User: The target is the NifU C-terminal domain-containing protein AnfU, from the Azotobacter group, possibly just one domain of it.

Target sequence: MNTQPDLERSAAKPLTEEQRSSIITETIERLRPGLQADGGDMEIVSIDGYKVRLRLKGMCAGCTASGETLGGIRRQLMLALGENEPILVLPELPPL

Starting nanobody: EVQLVESGGGLVQAGGSLRLSCVASGISIIGNRMAWYRQPPGNERDWVATIVLSLIDYADSVKGRFTVSRDNAKNTLYLQMNSLEPEDTATYYCWDALDLIWGQGTLVTVSS

Where is the site?

Model: It spans target helix residues, including Q19, I23, E26 and M78 to L81, and loop residues around A11 to L15 and G82 to E85. All structures and binding outcomes here are computed predictions, not experimental measurements. Numbering is sequential along each chain and follows no antibody scheme.

User: What do the binder mutations L100I and I101L do together in CDR3?

Model: Binder L100 rests against target E83, while I101 only grazes target Q4. Computed binding goes up, and this becomes the parent sequence, the best design so far. Neither new residue keeps a steady target contact. Binder R33 gains a backbone hydrogen bond with target L79, and binder L53 leaves target R30. The benefit may be indirect, and neither mutation can be credited alone.

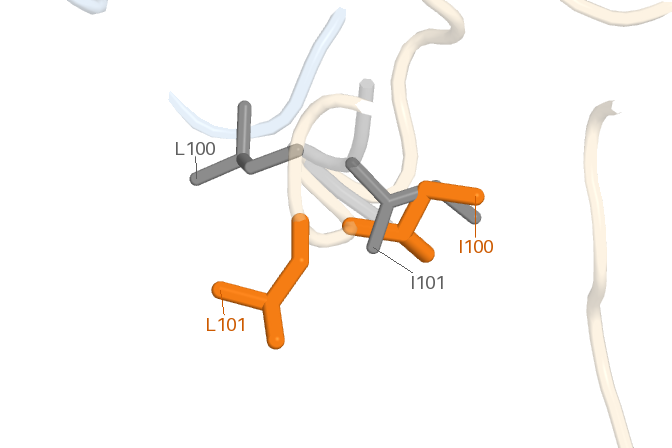
L100I and I101L, with the old binder laid onto the new pose, old side chains gray, new ones orange, and no target residue (otherwise blue) near enough to draw. The close-ups each come from a single predicted structure, whose polar contacts are dashed; some don't hold up in repeat predictions, and the text doesn't count them.

User: What about V52A in CDR2?

Model: V52 sits against target I23 and A80. Predicted binding is reduced, so valine stays. The variant cannot be placed reliably, but alanine is probably too small to fill this hydrophobic spot.

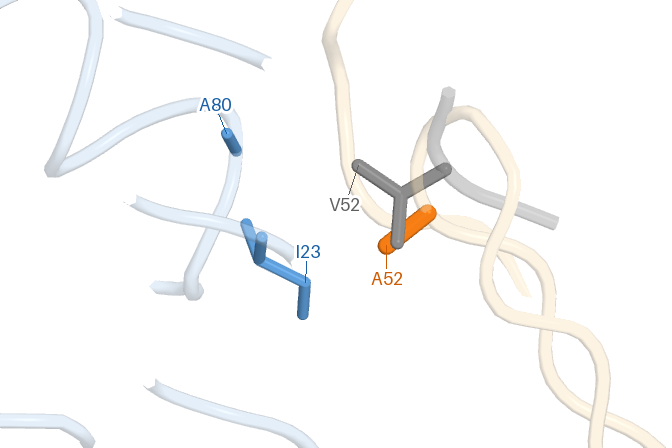
V52A with target I23 and A80.

User: And N32R in CDR1?

Model: N32 lies against target L79. Predicted binding is improved, and R32 joins the parent sequence. Arginine only brushes L79, so the contacts do not explain the gain.

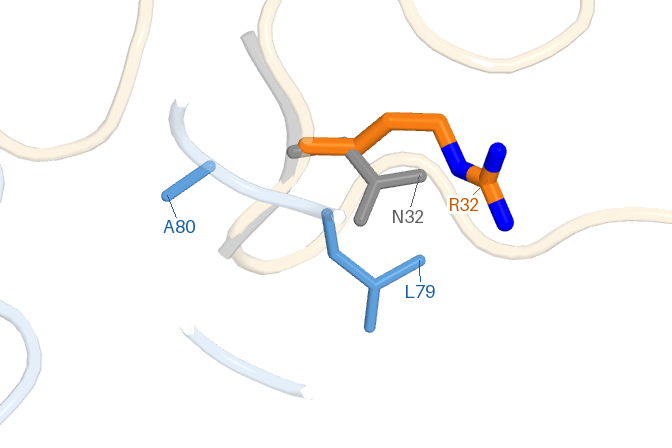
N32R with target L79 and A80.

User: What happens with R32T?

Model: R32 has just that light touch on target L79. Predicted binding is essentially unchanged, and arginine stays. Threonine skims target L79 and A80, and binder A97 now meets L79. A positive charge seems unnecessary here.

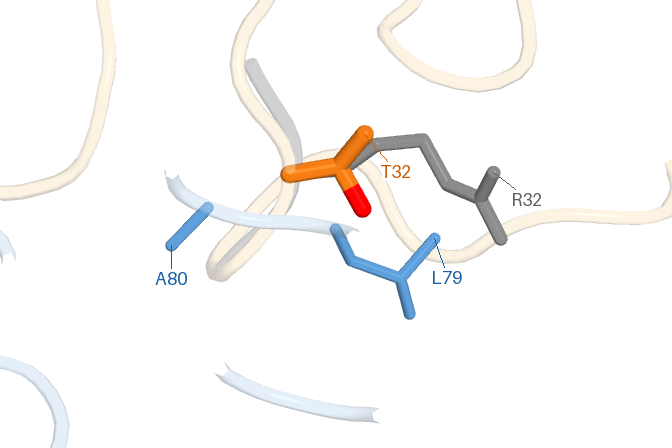
R32T with target L79 and A80.

User: And R32P?

Model: This replaces the same arginine at the edge of target L79. Computed binding goes down sharply, and proline is rejected. No dependable pose emerges. Proline restricts the backbone and lacks an amide hydrogen, so it may distort a stretch where binder G31 and R33 make backbone hydrogen bonds to the target.

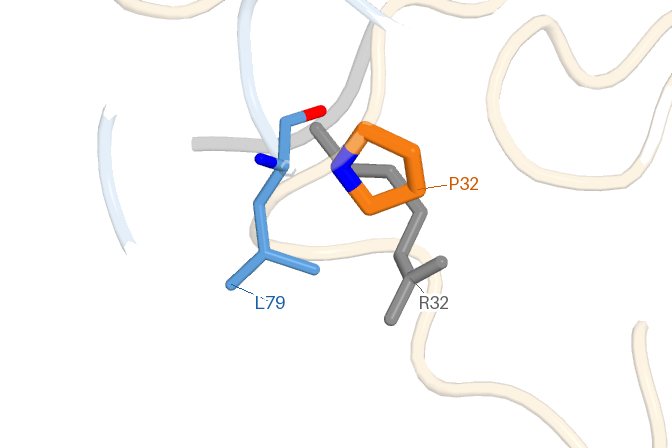
R32P with target L79.

User: What does S54Y do in CDR2?

Model: S54 hydrogen-bonds to target E26 through both its backbone and its hydroxyl. Predicted binding is greatly reduced, so serine remains. The variant's placement is uncertain. Tyrosine's hydroxyl likely sits too far from the backbone to reproduce that close grip on the carboxylate.

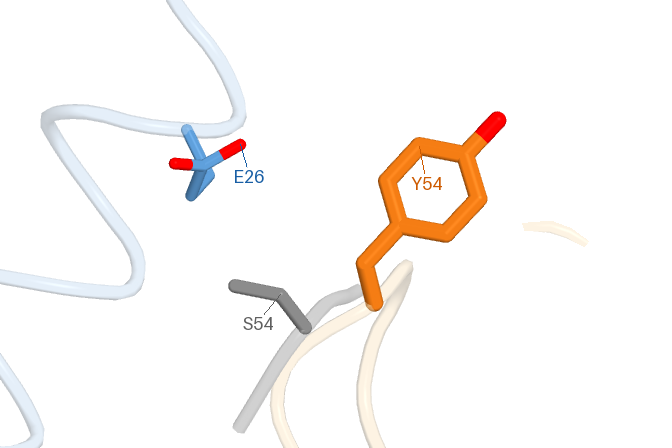
S54Y with target E26.

User: How about D57F, in the same loop?

Model: D57 hydrogen-bonds to target Q19. Computed binding goes down, and the mutation is dropped. Phenylalanine lies against target Q19 and I23, and packing is added elsewhere at target A12 and S22. However, binder G31 loses its hydrogen bond to target A80, and binder R33 loses those to target K13 and L79. The extra packing apparently cannot replace these polar links.

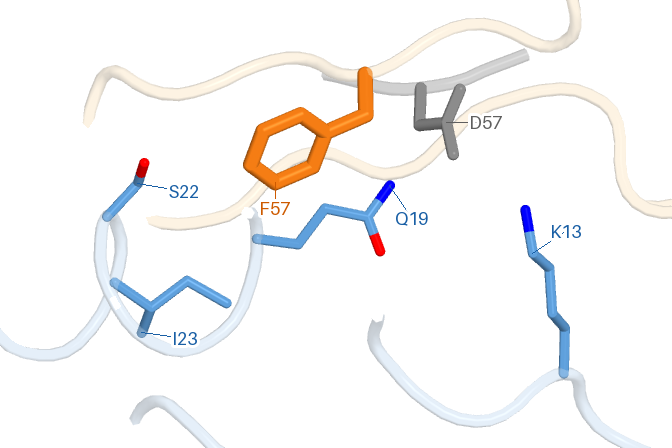
D57F with target K13, Q19, S22 and I23.

User: What if one step combines G31N and L55F?

Model: G31 in CDR1 shares a backbone hydrogen bond with target A80, and L55 in CDR2 contacts target Q19 and I23. Computed binding goes down steeply, so neither mutation is kept. Those contacts survive, and binder N31, D57 and I100 add links to target R30, K13 and R9, respectively. The contacts do not explain the loss, and this step alone cannot assign blame.

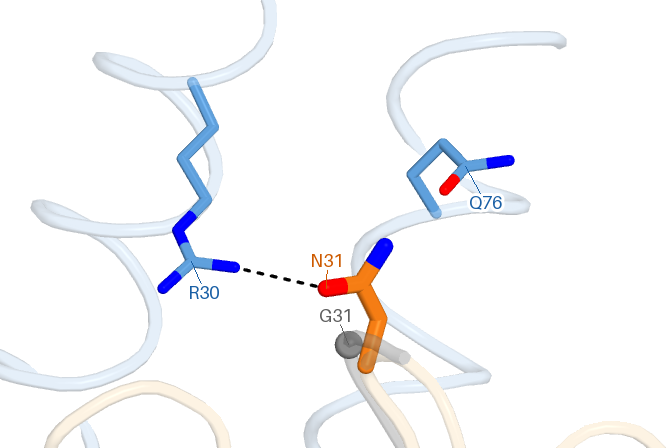
G31N with target R30 and Q76.

User: And L53F with S54D in CDR2?

Model: L53 leans on target E26 and T27, while S54 hydrogen-bonds to E26. Predicted binding is strongly reduced, and the parent sequence stands. F53 extends its contacts to target R30 and A80, D54 trades the E26 bonds for a salt bridge with R30, and binder L55 leaves target Q19. Putting a negative charge in place of a hydrogen-bond donor near E26 is plausibly costly, though phenylalanine may contribute.

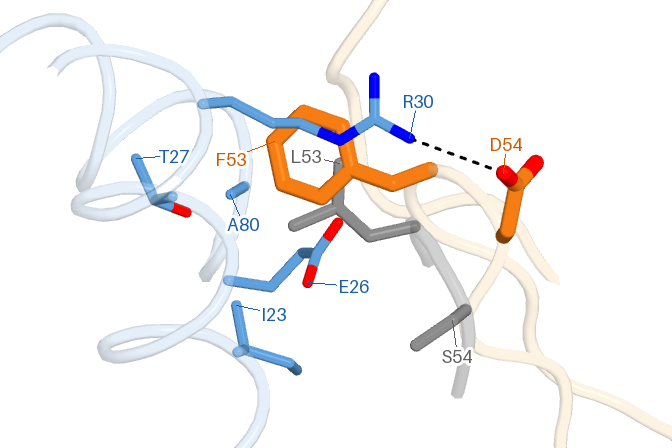
L53F and S54D with target I23, E26, T27, R30 and A80.

User: What does L55F do alone?

Model: L55 touches target Q19 and I23. Predicted binding is about unchanged, so leucine stays. The ring keeps both contacts and reaches target L15. Among other shifts, binder W47 gains target A11 and A12, binder R33 loses target K13 and L15, and binder D57 switches from Q19 to K13. This suggests that the earlier pair's loss comes from G31N, alone or in combination, perhaps because the loop needs glycine's flexibility.

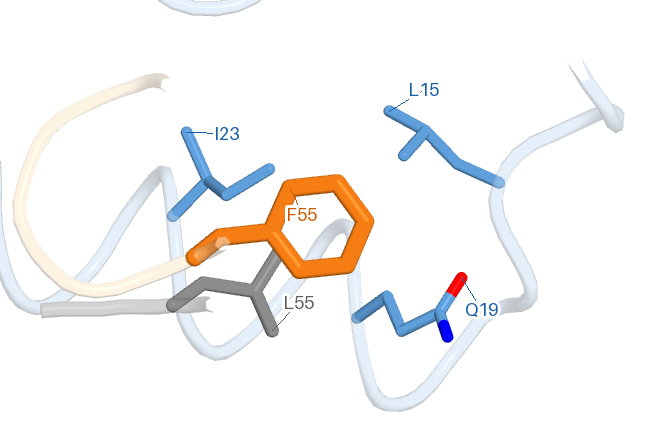
L55F with target L15, Q19 and I23.

User: How does I100S fare in CDR3?

Model: In the current parent sequence, I100 rests on target E83. Computed binding holds roughly level, and isoleucine is retained. Serine hardly reaches E83, while binder R45 picks up target L7. Bulk at position 100 appears dispensable.

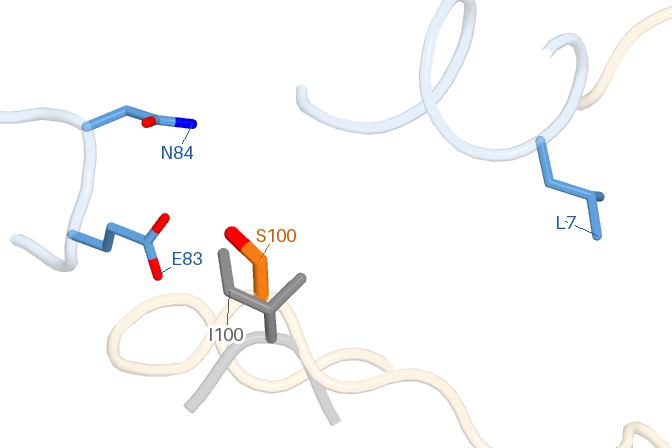
I100S with target L7, E83 and N84.

User: And nearby L98F?

Model: L98 contacts target L79. Computed binding goes up, and F98 enters the parent sequence. The ring covers both target M78 and L79, probably burying more of this hydrophobic patch at the helix end.

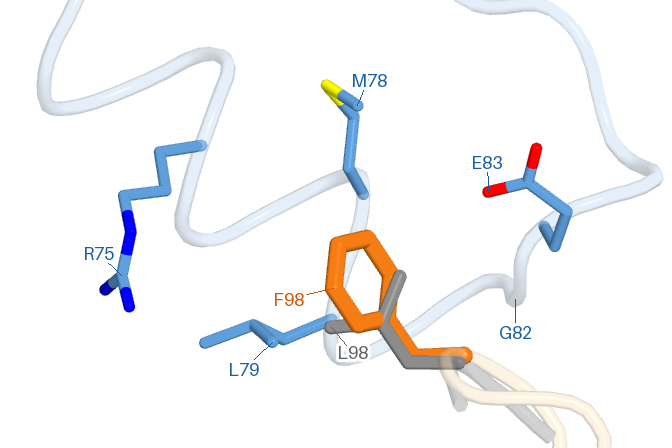
L98F with target R75, M78, L79, G82 and E83.

User: What about F98Y?

Model: F98 spans target M78 and L79. With tyrosine, predicted binding is effectively unchanged, so phenylalanine stays. The same contacts remain, suggesting that the ring matters and the hydroxyl adds little.

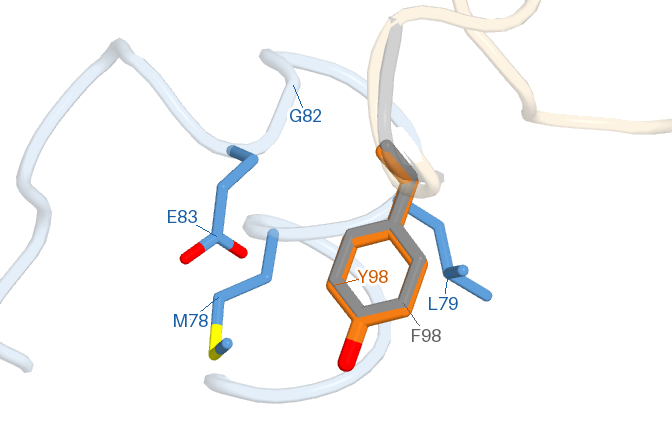
F98Y with target M78, L79, G82 and E83.

User: What does W95I do in CDR3?

Model: W95 sits against target A12. Computed binding stays about the same, and tryptophan is kept. Isoleucine has no lasting target contact. Binder R33 loses its salt bridge to target E85 but gains packing with target L81, and binder F98 reaches target G82. These changes may offset one another.

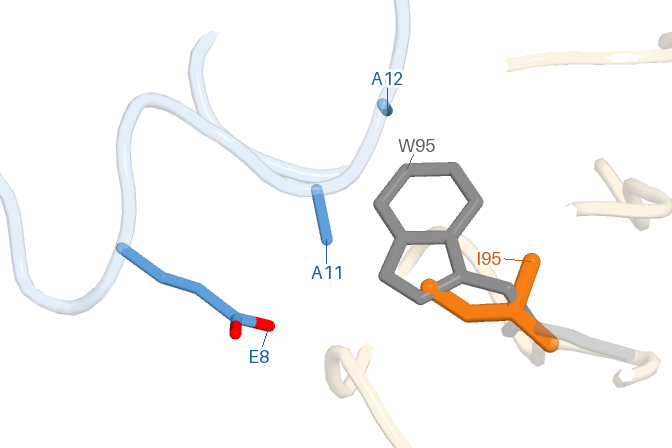
W95I with target E8, A11 and A12.

User: And R33W in CDR1?

Model: R33 hydrogen-bonds to the target backbone at K13, L79 and L81, lies along target L15, and forms a salt bridge with target E85. Predicted binding is severely reduced, so arginine remains. There is no trustworthy pose, but a rigid, uncharged ring probably cannot reproduce arginine's polar network.

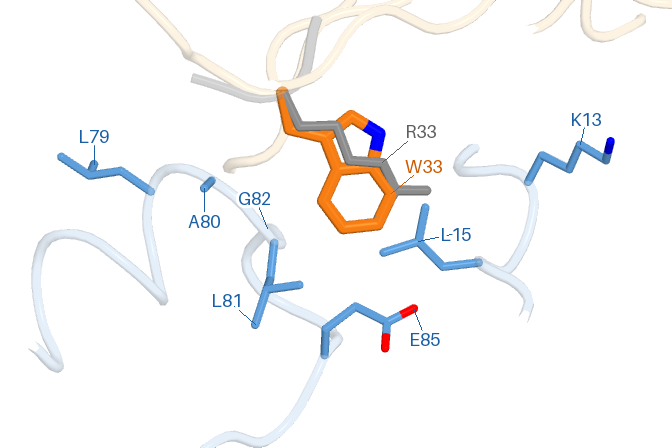
R33W laid onto the earlier design's pose, with target K13, L15, L79, L81 and E85 among the residues drawn.

User: What about R32F together with F98Y?

Model: R32 grazes target L79, and F98 covers target M78 and L79. Computed binding goes down a long way, and the pair is discarded. F32 settles against L79 and Y98 keeps the ring's contacts, but the pose shifts, separating binder R33 from target E85 and binder W95 from target A12. Since F98Y alone is neutral, R32F or the pairing is the likely cause, perhaps through two rings competing for room around L79.

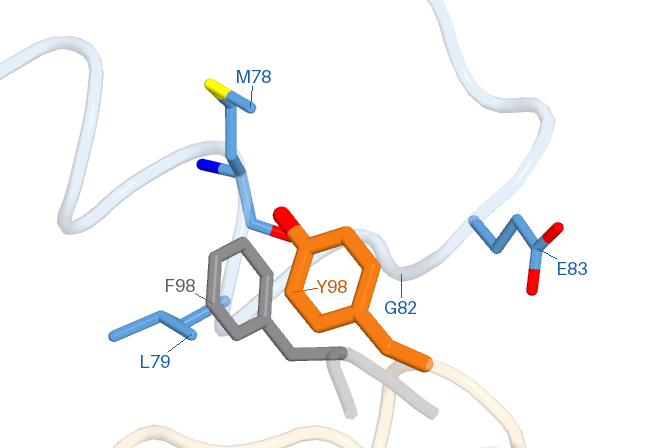
F98Y, with the old binder laid onto the new pose, beside target M78, L79, G82 and E83.

User: Which design is best overall?

Model: The one carrying N32R, L98F, L100I and I101L. Its predicted binding is greatly improved over the start, with moderate confidence in the modelled interface.

Final sequence: EVQLVESGGGLVQAGGSLRLSCVASGISIIGRRMAWYRQPPGNERDWVATIVLSLIDYADSVKGRFTVSRDNAKNTLYLQMNSLEPEDTATYYCWDAFDILWGQGTLVTVSS

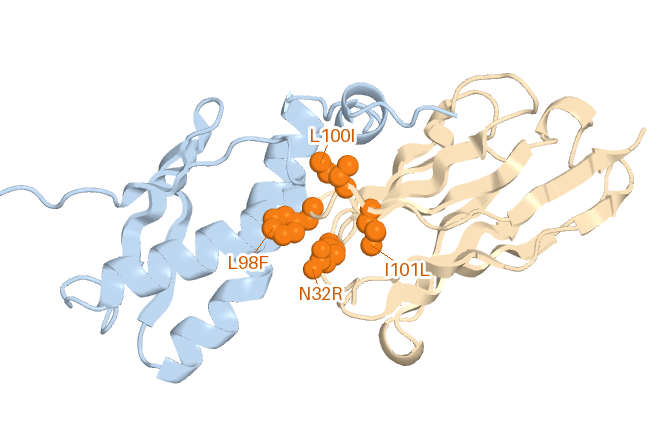
The whole final complex, with the target pale blue, the binder pale orange, and side chains that differ from the start as orange spheres.

User: What does this target want from a binder?

Model: The predictions favor polar anchors with fitted hydrophobic packing around them. On the binder, that means arginine at 33 to reach the target backbone, a small hydrogen-bond donor at 54 for target E26, and aspartate over phenylalanine at 57 near target Q19. Valine at 52 suits target I23 and A80, and an aromatic ring at 98 suits target M78 and L79. Binder G31 and A97 add backbone hydrogen bonds, while framework Y37, W47 and W102, untested here, meet the target loop from A11 to K13.

Binder positions 55, 95 and 100 tolerate the single mutations tried, and 32 accepts arginine or threonine. The predictions disfavor proline at 32, shrinking 52, and aromatic replacements at 33, 54 or 57. They also caution against G31N, R32F and the L53F and S54D pair, though that evidence comes only from combined mutations. Added contacts alone do not ensure better predicted binding, especially when they displace existing hydrogen bonds.